Client: My target is the antitoxin Xre/MbcA/ParS-like toxin-binding domain-containing protein from Tsukamurella, possibly just one domain of it.

Target sequence: MSDQQQADLDLVLARAAEIWAPAVIQDWLTGSNSYLGGARPIDVLRLRGPEEVLAALEAARAGVIG

Starting nanobody, numbered sequentially: QVQLVESGGGLVQAGGSLRLSCAASGFTFSNYLQGWYRQAPGKEREFVAAISSPDGTTYYADSVKGRFTISRDNAKNTVYLQMNSLKPEDTAVYYCAVLAVDLSGDNPVYAYWGQGTQVTVSS

The two are predicted to dock like this:
């Protein structure tokens, strides 16, 4: 685990916390996400950093499905 | 065993201030977020503020920016929420929370909650 990966995770968790309670964050991070082409946000975060995951969060915040 | 103990809630008039405390113990994670959610009657629990450990980076909900300040006292292993310019809309039960993810495992989100402390802001 790198310092950069930890900082990326902290940012994503803090932004997700603005939207949801922790149990929902768990489900969101580990579920297949259509904005991410079916990938799990936690996998995208680990492999490609936080930018795409933060975009997916902003889409969810805007109530795209709702 | 993880324990989160909140204190500092109470009744205060609009425009006033309160300081909440959250003492934390029993973590095995070296990196985590510790902070506050709140829940008003009939509403969903909402994020208020968080601070990362050990970096100390702070995060705030838009509704509290400029009025609330989160900080950490390393000597006491305690996180504080200084709430200024309080409004009746801030009335809620405030819950201390800790969030962490284990990137080396199945990537579970670990979440811990305190019992909550009531903040009531009268007009």
């Amino acid at each position: 685990m790198s310092d950069q990966q930890q900082a990326d995770l902290d940012l994503v968790l803090a932004r997700a916390a603005e939207i949801w309670a922790p149990a929902v964050i768990q489900d969101w991070l580990t579920g297949s996400n259509s904005y991410l082409g079916g990938a799990r946000p936690i996998d995208v975060l680990r492999l490609r950093g936080p930018e795409e995951v933060l975009a997916a969060l902003e889409a969810a915040r805007a109530g795209v499905i709702g | 065993q993880v324990q989160l103990v909140e204190s500092g809630g109470g009744l205060v008039q609009a425009g006033g201030s309160l300081r909440l405390s959250c003492a934390a113990s029993g973590f095995t994670f070296s990196n985590y977020l510790q902070g506050w959610y709140r829940q008003a009657p009939g509403k969903e629990r909402e994020f208020v503020a968080a601070i990362s450990s050990p970096d100390g980076t702070t995060y705030y909900a838009d509704s509290v920016k400029g009025r609330f300040t989160i900080s950490r006292d390393n000597a006491k292993n305690t996180v504080y929420l200084q709430m200024n310019s309080l409004k009746p809309e801030d009335t809620a039960v405030y819950y201390c929370a800790v969030l962490a993810v284990d990137l080396s495992g199945d990537n579970p989100v670990y979440a811990y909650w305190g019992q909550g402390t009531q903040v009531t802001v009268s007009s």

Consultant: Every structure and change in binding discussed here is a prediction, not a measurement.

Client: Round one is N31->A and V101->I. Binder N31 in CDR1 touches target Q6, and V101 in CDR3 touches target L9, L13 and I42. Might this variant bind more poorly?

Consultant: Yes, poorer binding is expected, and no reliable pose emerges. Either change could be responsible.

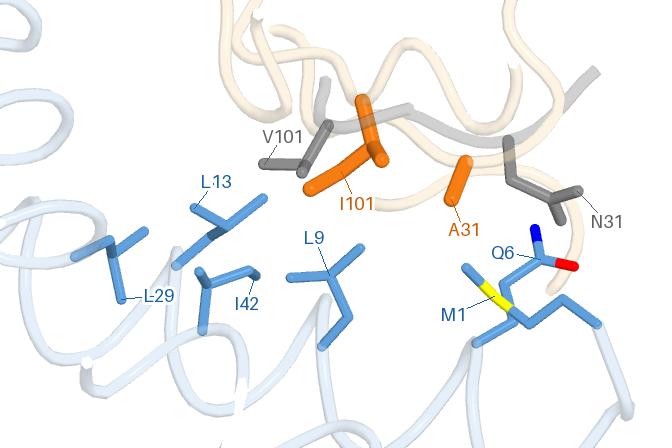
V101->I and N31->A near target Q6, L9 and L13, with old side chains gray, new ones orange and target residues blue. Here and below, any dashes link polar atoms that lie close in one sampled model; the text follows the consensus of the predictions, so the two can differ.

Client: Next come V101->A, L103->I and Y110->W, all in CDR3. L103 touches target M1 and L9, while Y110 has no lasting contact. How does this compare with the starting design?

Consultant: It probably outperforms it, and becomes the incumbent. A101 keeps target L9 and L13 and gains a backbone hydrogen bond to Q6, I103 meets L9 and L45, and W110 stays unengaged. The pose shifts, moving binder Y37's hydrogen bond from the backbone of target W20 to A14. A smaller residue 101 may permit this reseating, though no change is isolated.

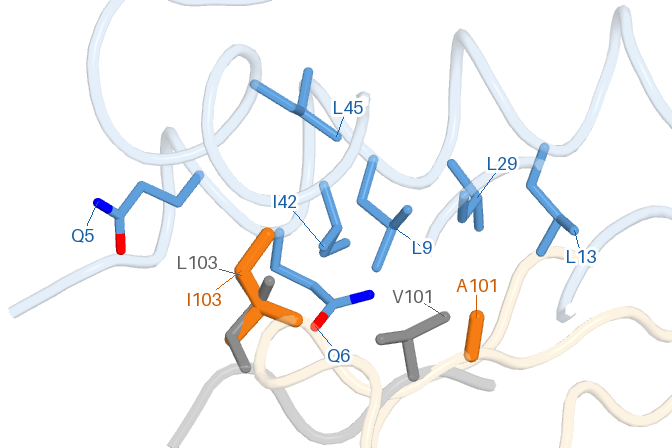
L103->I and V101->A near target Q6, L9, L13 and L45.

Client: In CDR1, L33 rests on target D10 and A14. In CDR2, Y59 touches target D10 and L11 and hydrogen-bonds to A7's backbone. Statement: L33->Y with Y59->E would impair recognition. True?

Consultant: True, predicted recognition is badly impaired, with no dependable pose. Tyrosine may crowd the helix, or glutamate may repel target D10.

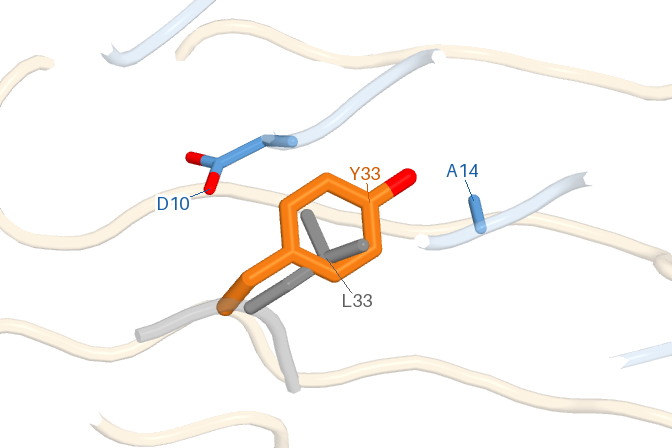
L33->Y beside target D10 and A14, laid onto the earlier pose.

Client: My colleague thinks L33->F with N107->R binds more poorly than the incumbent. N107, in CDR3, only grazes target Q26. Is that right?

Consultant: The predictions back your colleague by a wide margin, and give no clear pose. A ring at 33 may be too bulky, but the arginine could also be responsible.

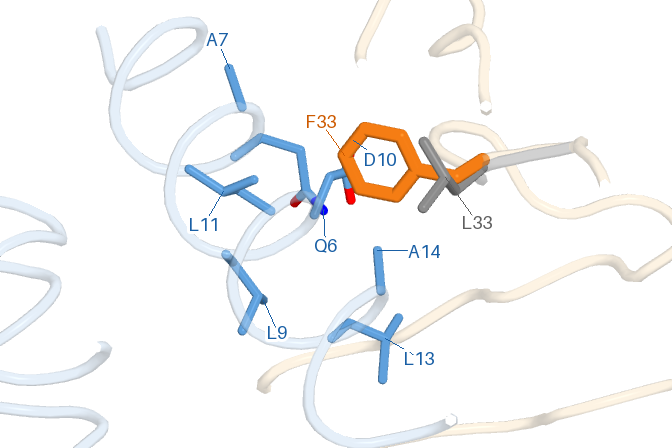
L33->F near target D10, L13 and A14, laid onto the earlier pose.

Client: P108 in CDR3 also just brushes target Q26. Does P108->V impair binding?

Consultant: No, it improves predicted binding and is carried forward. Valine hardly touches Q26 either, but binder V109 gains target L13, while Y59 loses L11. Removing proline's backbone constraint may let the loop settle better.

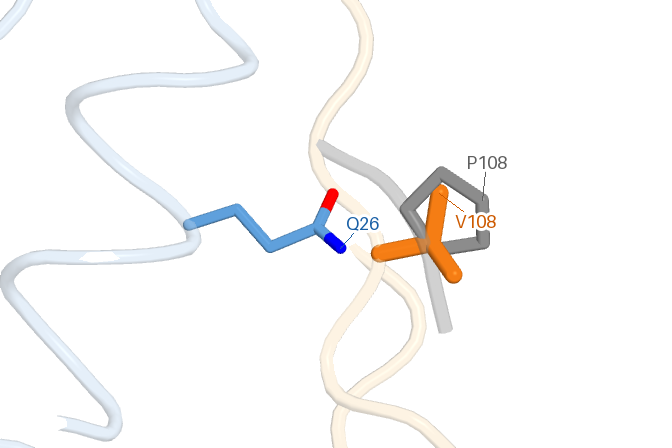
P108->V beside target Q26.

Client: Now A101 touches target L13, and I103 touches target M1, L9 and I42, with a backbone hydrogen bond to R46. Quick sanity check on restoring A101->V and I103->L: gain, loss, or wash?

Consultant: A large predicted loss. V101 adds target L9 and L103 gives it up. The pose shifts, and binder V109 loses target L13, P22 and I25, which may explain the cost.

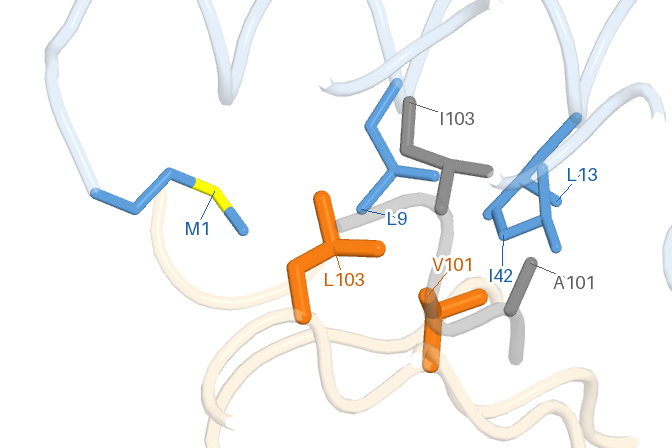
I103->L and A101->V near target M1, L9, L13 and I42, with the old binder laid onto the new pose.

Client: Y59 now hydrogen-bonds to target D10. In CDR3, L99 lies against target L13 and A17, and A100 skims L13. Might Y59->N, L99->R and A100->K together bind more poorly?

Consultant: Yes, much poorer binding is expected, with no settled pose. Two long, charged side chains probably suit that nonpolar patch badly, though losing the tyrosine may matter too.

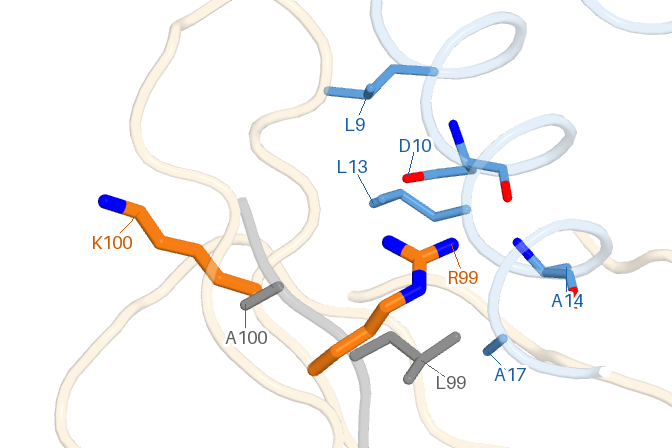
L99->R and A100->K near target L13 and A17, laid onto the earlier pose.

Client: N107 touches target T30. V109 covers target L13, P22, I25 and Q26, with a backbone hydrogen bond to Q26. Evaluate N107->Q with V109->Q.

Consultant: It probably falls far below the incumbent, and no convincing pose forms. I suspect polar glutamine fits poorly in valine's largely hydrophobic niche.

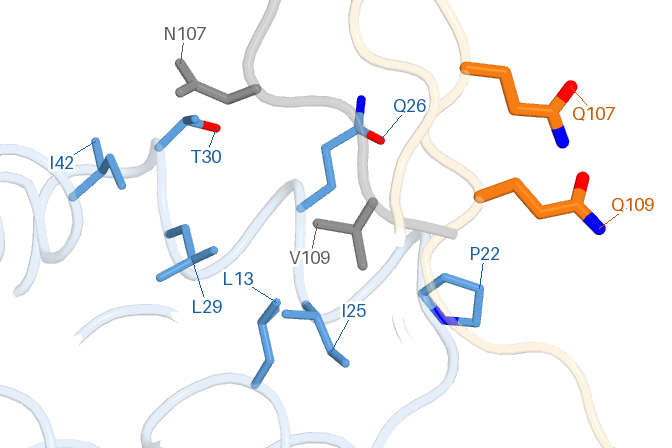
V109->Q and N107->Q near target L13, P22, Q26 and T30, laid onto the earlier pose.

Client: L33 touches target D10, D55 in CDR2 sits near the like-charged target D3, and N107 touches T30. Statement: L33->Y, D55->T and N107->Y would impair recognition. True?

Consultant: True, modelled recognition suffers greatly, leaving no trustworthy pose. Any relief of charge repulsion seems outweighed, perhaps by the bulk of either tyrosine.

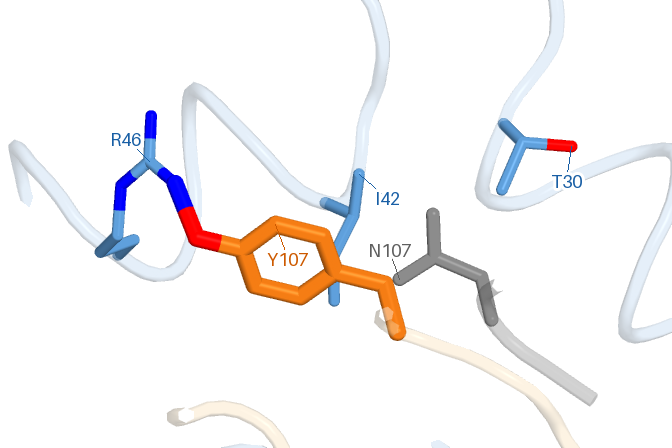
N107->Y near target T30, I42 and R46.

Client: What about I103->L alone, at the position touching target M1, L9 and I42? My colleague expects poorer binding, and I would value your opinion.

Consultant: Your colleague's view matches the prediction, and the drop is large. Leucine keeps those contacts and the backbone hydrogen bond to target R46, even adding packing there, so contacts don't explain it. Isoleucine's branching near the backbone may help shape the loop.

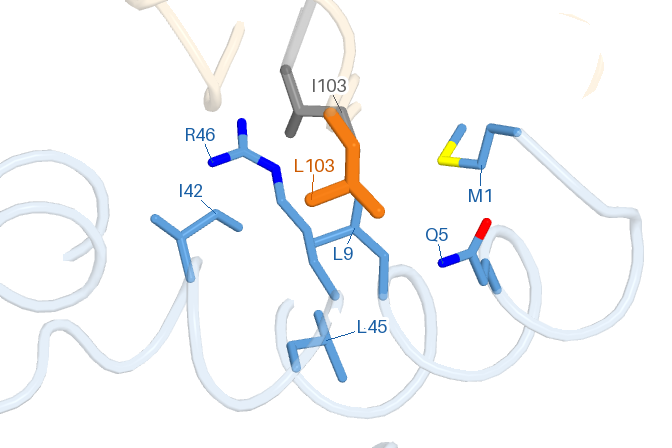
I103->L near target M1, L9, I42 and R46.

Client: N107 touches target T30, and A111 in CDR3 touches target P22. Does N107->L with A111->I impair binding?

Consultant: No, predicted binding improves, making this the incumbent. L107 spans target Q26, L29 and T30, and I111 reaches A17 as well as P22. The added nonpolar packing apparently outweighs binder I103 losing target L9 and its R46 hydrogen bond, and V109 losing I25.

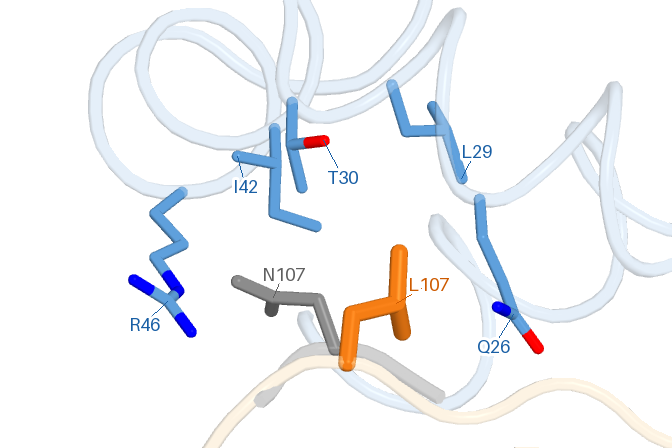
N107->L near target Q26, L29 and T30.

Client: L33 sits on target D10, and Y59 on D10 and L11. Quick check on L33->Y with Y59->D: gain, loss, or wash?

Consultant: A heavy predicted loss, without a reliable pose. Aspartate would bring negative charge beside target D10, but the tyrosine at 33 is again a suspect.

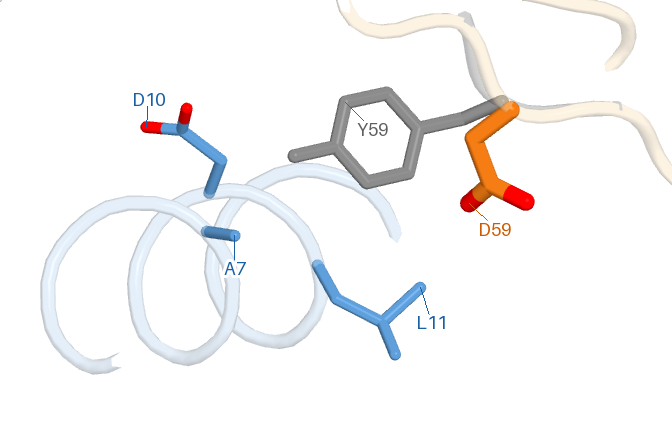
Y59->D near target A7, D10 and L11, laid onto the earlier pose.

Client: Consider L33->K, S52->H and W110->V. L33 touches target D10, S52 in CDR2 grazes it, and W110 brushes target P22. Might this bind more poorly?

Consultant: Yes, far poorer binding is expected, and the pose is uncertain. Lysine could in principle pair with target D10, but it and histidine may crowd that spot. Losing the tryptophan could also contribute.

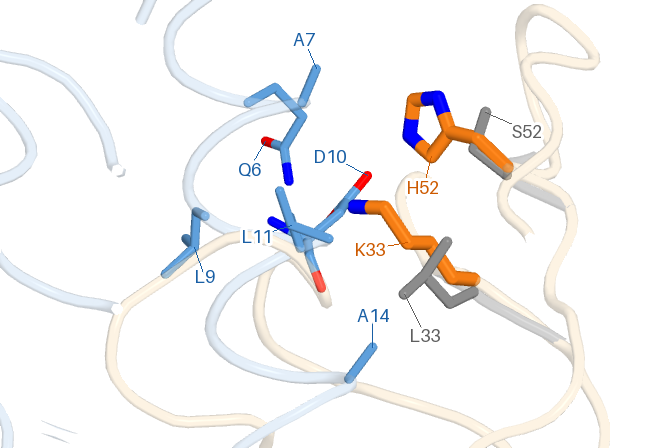
L33->K and S52->H around target D10, laid onto the earlier pose.

Client: Evaluate L107->A, which shortens the side chain lying across target Q26, L29 and T30.

Consultant: It probably underperforms the incumbent severely, with no firm pose. This single change shows that position 107 matters; alanine is presumably too short to cover that patch.

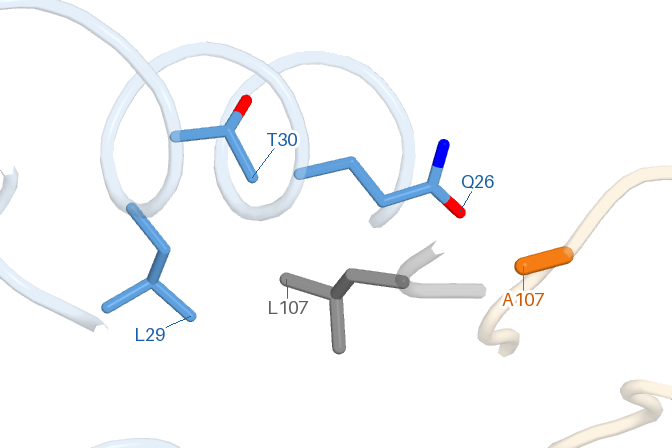
L107->A near target Q26, L29 and T30, laid onto the earlier pose.

Client: L33 touches target D10, and I103 now touches only target M1. Statement: L33->V with I103->P would impair recognition. True?

Consultant: True, computed recognition falls sharply. Both new residues keep those partners, but binder L107 loses target Q26. Proline may distort CDR3, although the shorter valine cannot be cleared.

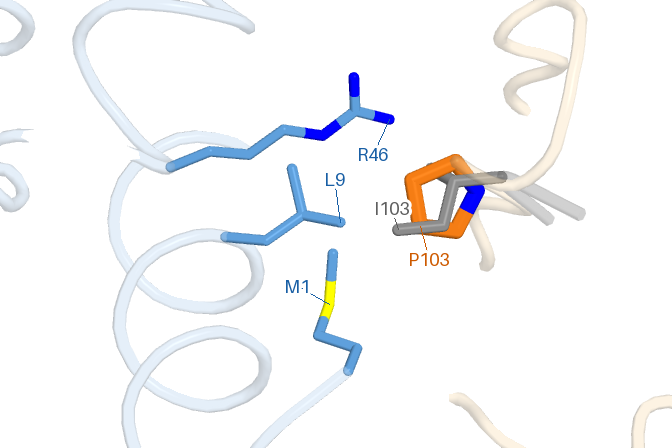
I103->P near target M1, L9 and R46.

Client: My colleague thinks L33->M, Y59->F and L107->N bind more poorly. They replace contacts with target D10, with D10 and L11, and with Q26, L29 and T30, respectively. Do you agree?

Consultant: Yes, predicted binding is much weaker. M33 adds target L13 and A14, and F59 trades D10 for A7. N107 keeps T30 and gains a backbone hydrogen bond to Q26, but loses L29. Despite some gains elsewhere, binder E44's salt bridge to target R61 and V109's contact with L13 disappear. Losing leucine's packing plausibly contributes.

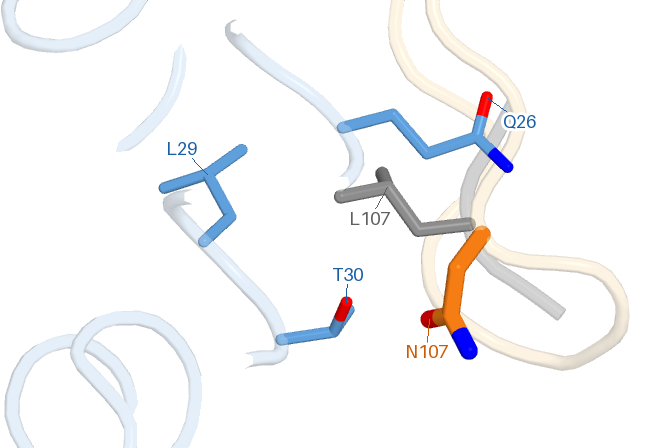
L107->N near target Q26, L29 and T30.

Client: Does L33->I alone, against target D10, impair binding?

Consultant: No, predicted binding is about the same, so the incumbent stays. Isoleucine still touches target D10, and binder F47 picks up R15. A similarly sized aliphatic side chain seems to serve equally well.

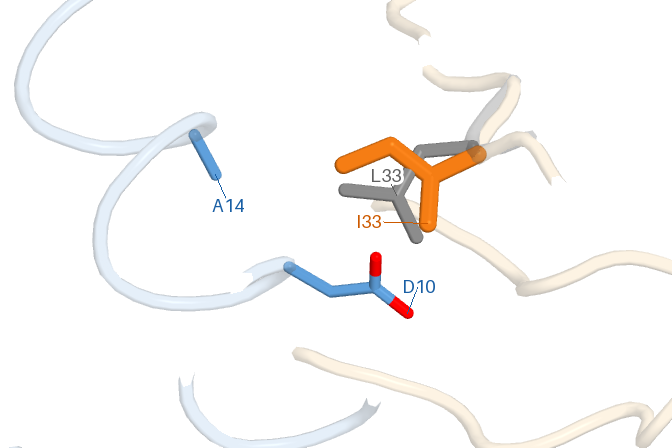
L33->I beside target D10 and A14.

Client: L99 touches target L13, L107 covers Q26, L29 and T30, and V109 meets L13, P22 and Q26. Quick check on L99->V, L107->T and V109->N: gain, loss, or wash?

Consultant: A large predicted loss, with no credible pose. Shrinking two leucines and adding polar groups probably weakens CDR3's hydrophobic face.

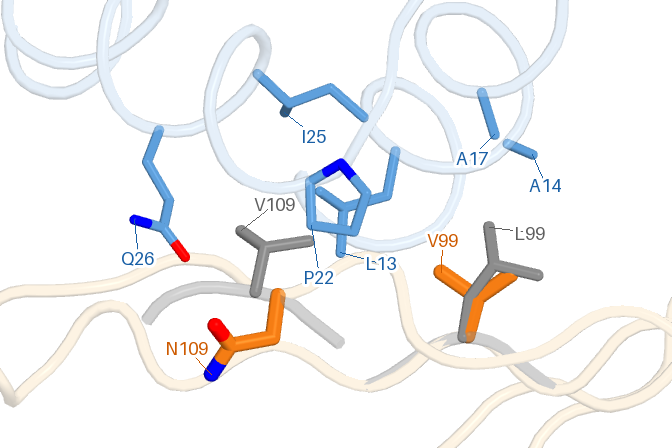
V109->N and L99->V near target L13, P22 and Q26, laid onto the earlier pose.

Client: Which design is best overall?

Consultant: The round eleven design, carrying V101->A, L103->I, N107->L, P108->V, Y110->W and A111->I. It is predicted to bind far better than the start, with a confidently modelled interface.

Final sequence: QVQLVESGGGLVQAGGSLRLSCAASGFTFSNYLQGWYRQAPGKEREFVAAISSPDGTTYYADSVKGRFTISRDNAKNTVYLQMNSLKPEDTAVYYCAVLAADISGDLVVWIYWGQGTQVTVSS

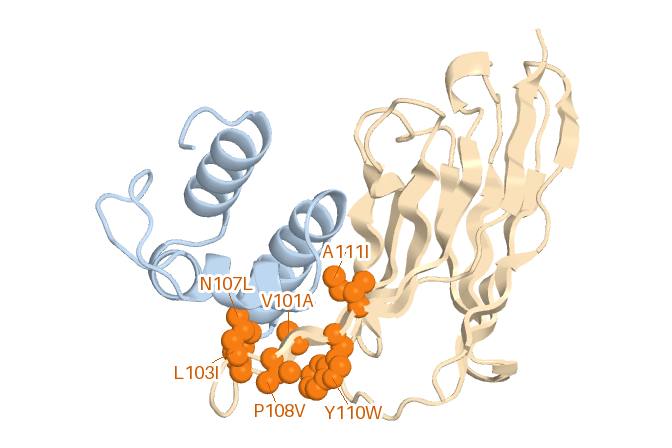
The final complex, with the target pale blue, the binder pale orange and changed side chains as orange spheres.

Client: What does this target want from a binder?

Consultant: The predictions favor an aliphatic CDR3 face: L99 on target L13, L107 on Q26, L29 and T30, V109 on L13, P22 and Q26, and I111 on A17 and P22. Single changes support leucine over alanine at binder position 107, isoleucine over leucine at 103, and valine over proline at 108. Position 33 accepts leucine or isoleucine.

Beside it, binder Y59 covers target D10 and L11. Framework Y37 and F47 hold target A14 and E18, and E44 pairs with R61, though these three are never varied.

The predictions argue against rings at binder position 33, acids at 59, and charged or polar residues at 99 and 109. Those warnings come from combined changes, so they are less certain.